# Designing a minibinder against RuvC

A single tyrosine stood out in the binding site on RuvC, the crossover junction endodeoxyribonuclease of Deinococcus radiodurans. Its aromatic ring shared a mostly helical surface with nonpolar side chains, positively charged ones and stretches of loop. The starting binder, 70 residues long, served as the first baseline, the best design so far against which each mutant was compared. All structures and binding outcomes here were predicted, with no affinity measurements behind them.

Target sequence: MRVLGIDPGLANLGLGLVEGDVRRAKHLYHVCLTTESAWLMPRRLQYLHEELTRLLTEYRPDAVAIEDQILRRQADVAFKVGQAFGVVQLACAQAGVPIHAYGPMQVKKSLVGTGRADKEQVIYMVKASLGIRELFNNHAADALALALTHLAHAPMQERSERLAAAGRAARTGDAPLRR

Starting binder: SPFAEHGPFFMTMYRFLKRRLEEEGIDPDEMPTAEEVEELKRRYRELLKEAGFDPDDYDFDVFLEFVRSL

1. Replacing Phe9 with Trp, in the binder's first helix, was predicted to be harmless. Both rings lay against target Leu111, Val112, Gly113 and Met125, and the backbone hydrogen bond to target Ser110 persisted. The patch apparently had room for a larger aromatic group without rewarding it, so Phe9 stayed.

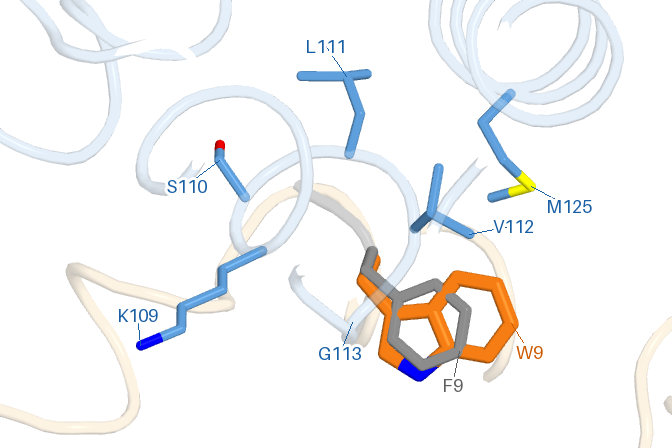
Phe9 to Trp, with the old side chain gray, the new one orange, and target residues including Leu111, Val112 and Met125 blue. The close-ups each come from a single predicted structure, whose polar contacts are dashed; a bond that most other predictions lack is treated as absent in the text.

2. Arg15 to Gln, further along that helix, was expected to hurt. Arginine had hydrogen-bonded to the backbone of target Arg23, whereas the mutant could not be placed reliably on RuvC. Shorter, neutral glutamine may have lacked the reach for that bond, and Arg15 was retained.

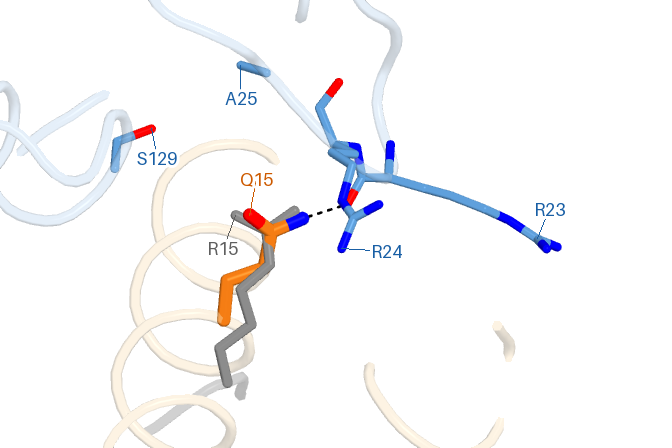
Arg15 to Gln, shown with target Arg23, Arg24, Ala25 and Ser129.

3. Ala51 to Ile, in the second helix, gave a far better predicted binder. Both residues touched target Tyr124, but the larger, branched isoleucine probably covered the ring more fully than alanine's methyl group. Although binder Met13 lost contact with target Met125, this mutant became the baseline.

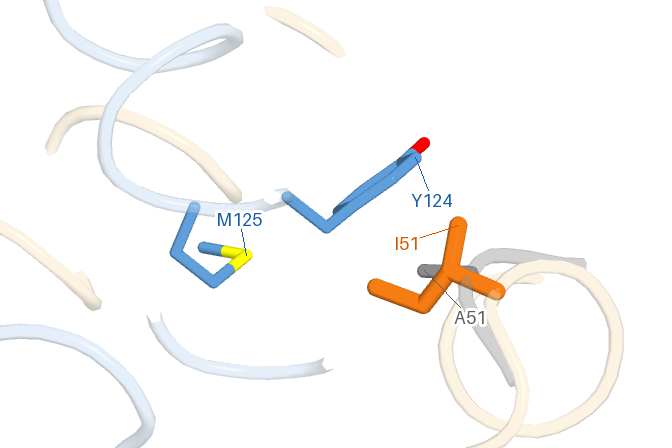
Ala51 to Ile beside target Tyr124 and Met125.

4. Two loop replacements, Gly52 to Thr and Asp57 to Ala, were together predicted to be severely damaging. Gly52 had grazed target Gln121, and Asp57 had formed a salt bridge with target Arg116; the mutant had no dependable placement. Removing the charge or restricting glycine's backbone freedom could have been responsible. Neither replacement was kept.

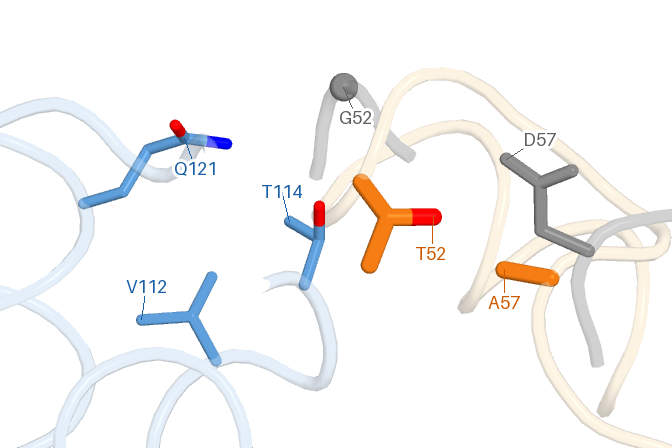
Gly52 to Thr and Asp57 to Ala, with the old binder overlaid on the new pose near target Val112, Thr114 and Gln121.

5. With Ala4 to Ser in the first helix and Ile51 to Ala in the second, the mutant was predicted to bind far worse and was discarded. Ala4 had rested on target His153 and made a backbone hydrogen bond to it, while serine only brushed that area. Ala51 still met target Tyr124, but binder Glu5 lost its salt bridge to target Lys109. Undoing the earlier gain at position 51 was a likely contributor.

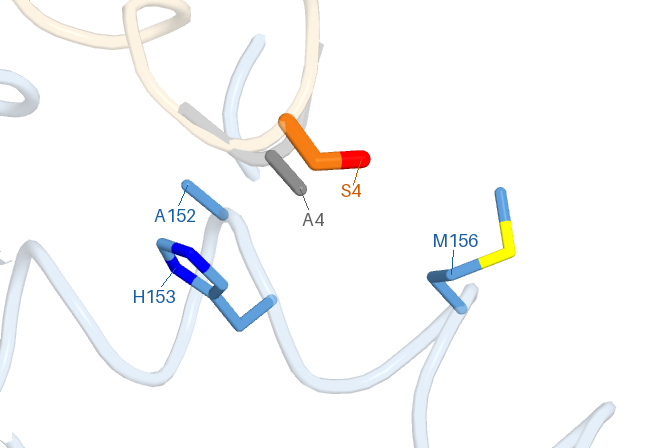
Ala4 to Ser near target Ala152, His153 and Met156.

6. Pro8 to Met in the first helix, paired with Ile51 to Lys, was predicted to be tolerated, leaving the baseline unchanged. Proline had touched target Val22, Ser110 and Ala152; methionine kept Val22, reached Leu111, Leu148 and Leu151, and bonded backbone to backbone with Ser110. Lys51 merely skimmed target Tyr124. Better nonpolar packing at one position may have offset poorer packing at the other.

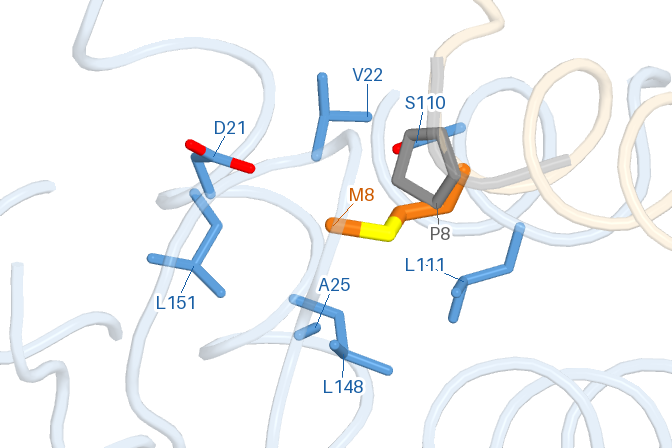
Pro8 to Met among target Val22, Leu111, Leu148 and Leu151.

7. Ala4 to Phe and Phe9 to Thr were jointly expected to hurt greatly. Ala4 had sat against target His153 and Phe9 on the patch around target Val112 and Met125, but no trustworthy complex emerged for the mutant. Crowding at position 4 and loss of the ring at position 9 were both plausible causes. The baseline stood.

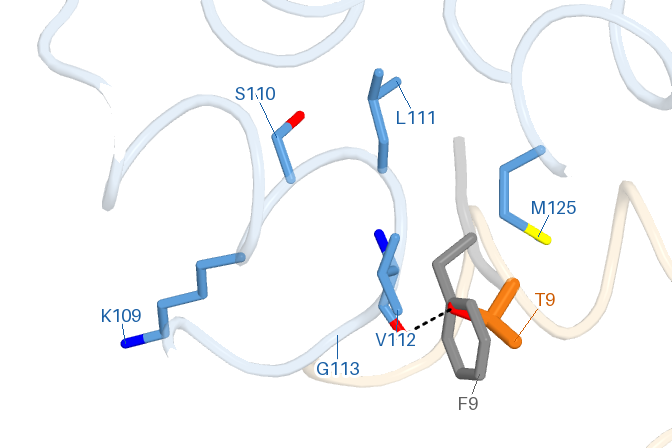
Phe9 to Thr, with target Leu111, Val112, Gly113 and Met125.

8. Pro8 to Val with Val62 to Ala was predicted to be slightly advantageous. Position 8 traded its packing against target Val22, Ser110 and Ala152 for Leu148, while position 62, in the third helix, had no lasting target contact before or after. Valine offered a nonpolar side chain and the backbone NH that proline lacks, which may have helped, though its effect was not isolated. Both replacements entered the baseline.

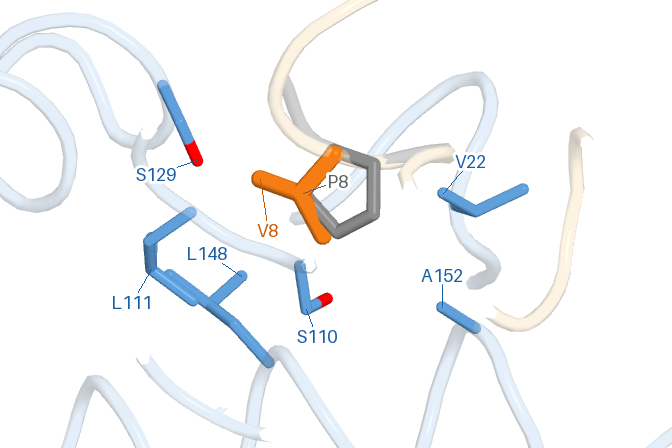
Pro8 to Val, with target Val22, Ser110, Leu148 and Ala152.

9. Predicted binding was essentially unchanged by Thr12 to Val in the first helix and Tyr58 to Gln in a loop. Valine kept threonine's contacts with target Met125 and Ala128 and added Ser129. Glutamine, like tyrosine, hydrogen-bonded to the backbone of target Val112 and touched Gly113, suggesting that either polar side chain could fill this role. The pair was not adopted.

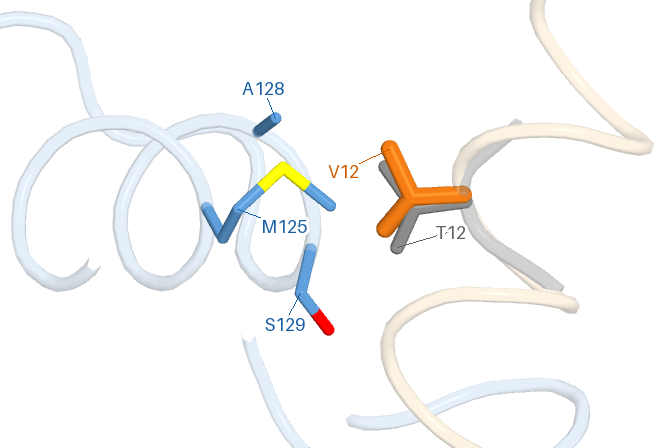
Thr12 to Val beside target Met125, Ala128 and Ser129.

10. His6 to Asn and Phe16 to Trp, both in the first helix, made a slightly poorer predicted binder. Histidine had leaned on target Lys109 and Gly113, which asparagine scarcely reached. Tryptophan extended position 16's contact from target Ala128 to Tyr124 and Met125, while binder Arg15 lost a hydrogen bond to the backbone of target Ser129. The losses perhaps outweighed the added packing, and both replacements were dropped.

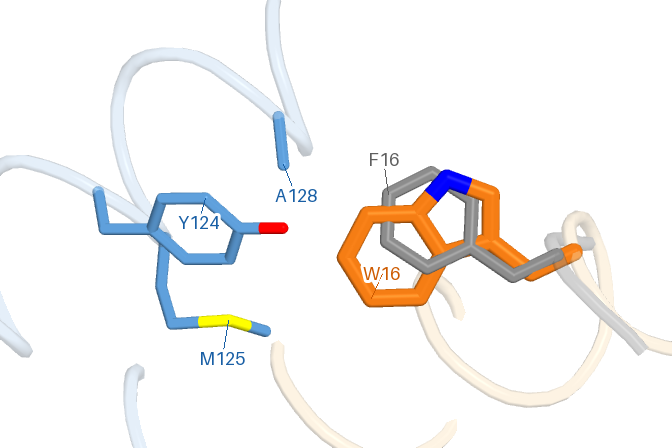
Phe16 to Trp, with target Tyr124, Met125 and Ala128.

11. His6 to Tyr, combined with Thr12 to Val, was predicted to bind better. Tyrosine kept histidine's contacts with target Lys109 and Gly113, and valine again added target Ser129 to Met125 and Ala128. A broader ring against lysine's hydrocarbon stem, together with a less polar neighbor for the target methionine, may have improved the fit. The pair was carried forward as the new baseline.

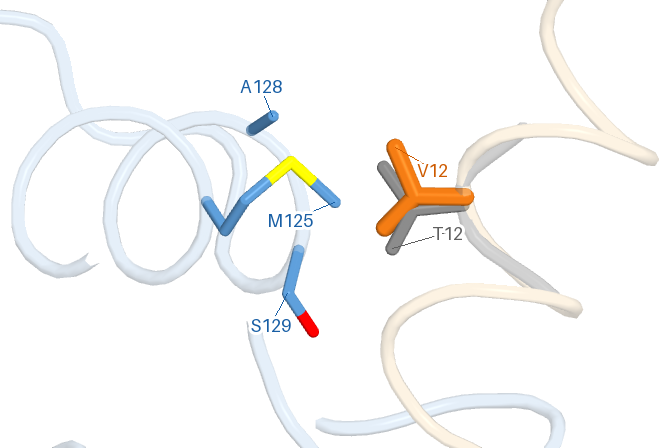
Thr12 to Val, shown against target Met125, Ala128 and Ser129.

12. The loop replacements Glu30 to Ala and Tyr58 to Gln were predicted to be harmless, with no gain to carry forward. Position 30 had no persistent target contact in either form. Glutamine once more preserved tyrosine's hydrogen bond to the target Val112 backbone and its contact with Gly113, so the ring seemed dispensable.

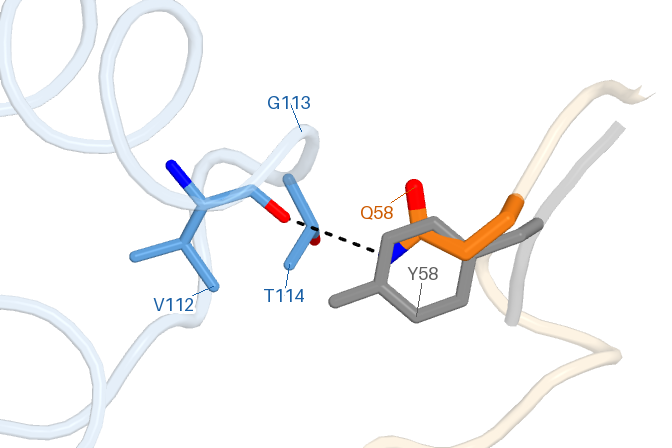
Tyr58 to Gln near target Val112, Gly113 and Thr114.

13. Glu30 to Ala with Tyr44 to Phe, in the second helix, was expected neither to help nor to hurt. Neither position engaged RuvC consistently before or after, which probably explained why removing a charge and a hydroxyl mattered so little. The baseline was kept.

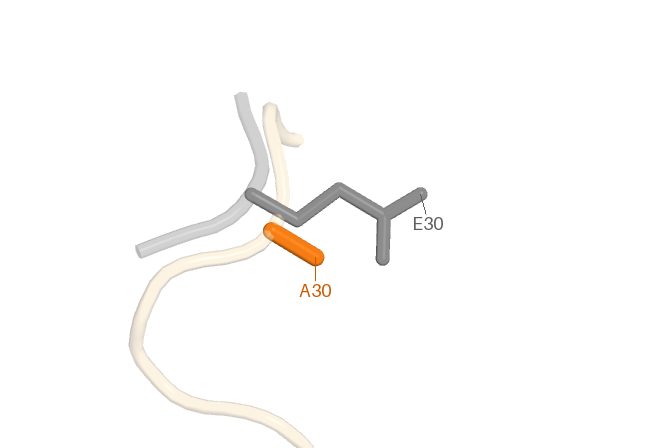
Glu30 to Ala, with no target residue close enough to be drawn.

14. Ala4 to Ser alone was predicted to be tolerated, and the baseline did not change. Serine retained alanine's packing and backbone hydrogen bond with target His153. Although the baseline differed from that of mutant 5, this result pointed to Ile51 to Ala as the likelier source of that earlier loss.

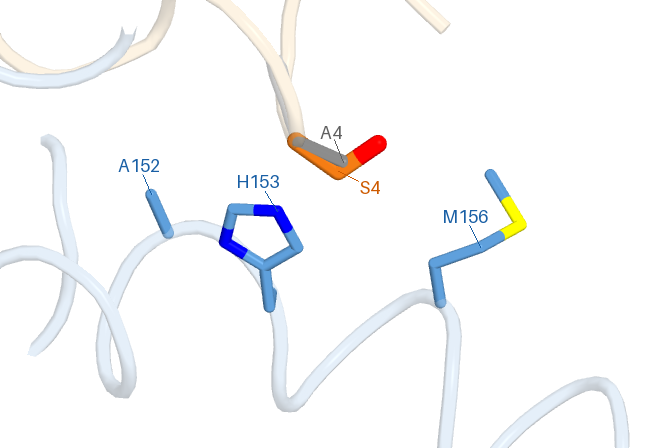
Ala4 to Ser beside target Ala152, His153 and Met156.

15. Phe3 to Ser in the first helix, together with Ile51 to Ala, was predicted to be harmful and was set aside. Serine lost phenylalanine's glancing contact with target Ala152, and binder Ala4 lost its hydrogen bond to target His153. Ala51 still touched target Tyr124, yet a methyl group there again accompanied a poorer prediction, suggesting that the extent of that contact mattered.

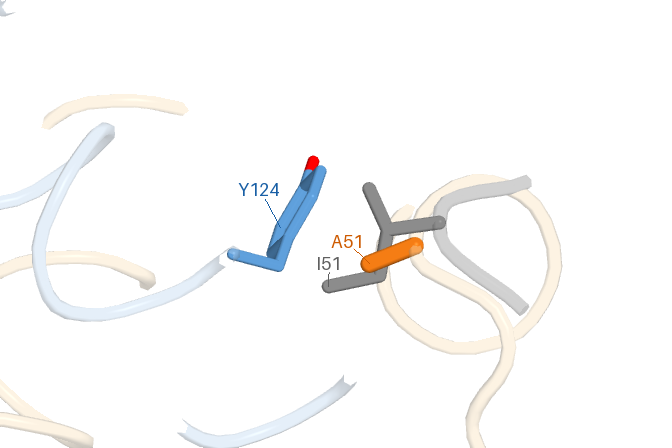
Ile51 to Ala beside target Tyr124.

16. Val8 to Lys and Leu70 to Tyr, at the binder's C terminus, produced a far poorer predicted binder. In this baseline, Val8 had nestled against target Leu111 and Leu148 and bonded backbone to backbone with Ser110, while Leu70 had only grazed target Arg23. The mutant's position on RuvC was too uncertain to reveal new contacts. Burying a charge among leucines was a plausible cost, though Tyr70 could have contributed, and neither replacement was retained.

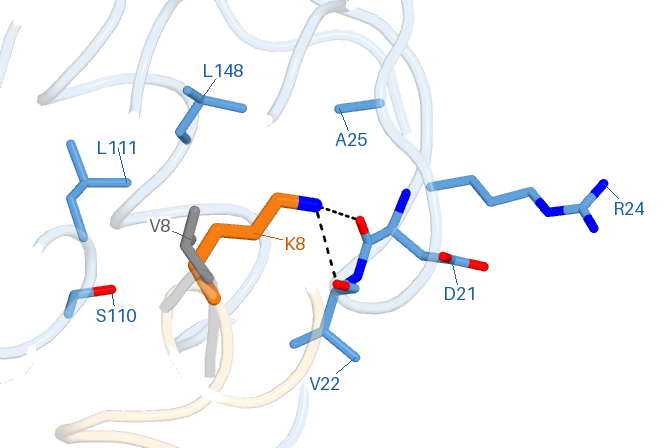
Val8 to Lys, with target Val22, Ser110, Leu111 and Leu148.

The best design overall was mutant 11, carrying His6 to Tyr, Pro8 to Val, Thr12 to Val, Ala51 to Ile and Val62 to Ala. It was predicted to bind far better than the starting binder, with moderate confidence in its modelled interface.

Final binder: SPFAEYGVFFMVMYRFLKRRLEEEGIDPDEMPTAEEVEELKRRYRELLKEIGFDPDDYDFDAFLEFVRSL

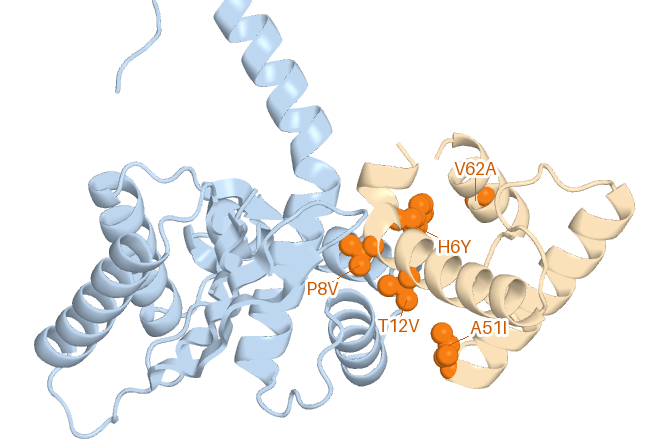
The whole final complex, with the target pale blue, the binder pale orange and the side chains that differ from the start as orange spheres.

Against this target, the predictions most clearly favored a substantial nonpolar side chain at binder position 51, where isoleucine met target Tyr124. They also favored a largely nonpolar face on the first helix, though that evidence came mostly from paired replacements. That face placed an aromatic ring at 6 against target Lys109, a hydrophobic residue at 8 against Leu111 and Leu148, phenylalanine or tryptophan at 9 against Val112 and Met125, and valine at 12 against Met125 and Ala128. Binder Met11 added packing against target Val22 and Arg23, as did binder Phe53 against target Val112, Gln121 and Met125.

Around this core, the favored design had a small residue at 4 beside target His153, acidic residues at 5 and 57 facing target Lys109 and Arg116, and a hydrogen-bond donor at 58 for the target Val112 backbone. The predictions argued against alanine at 51 and, in the starting binder, glutamine at 15. From paired replacements, and so less certainly, they also discouraged a charge at 8, bulk at 4, loss of the ring at 9, and disturbing the loop's Gly52 and Asp57.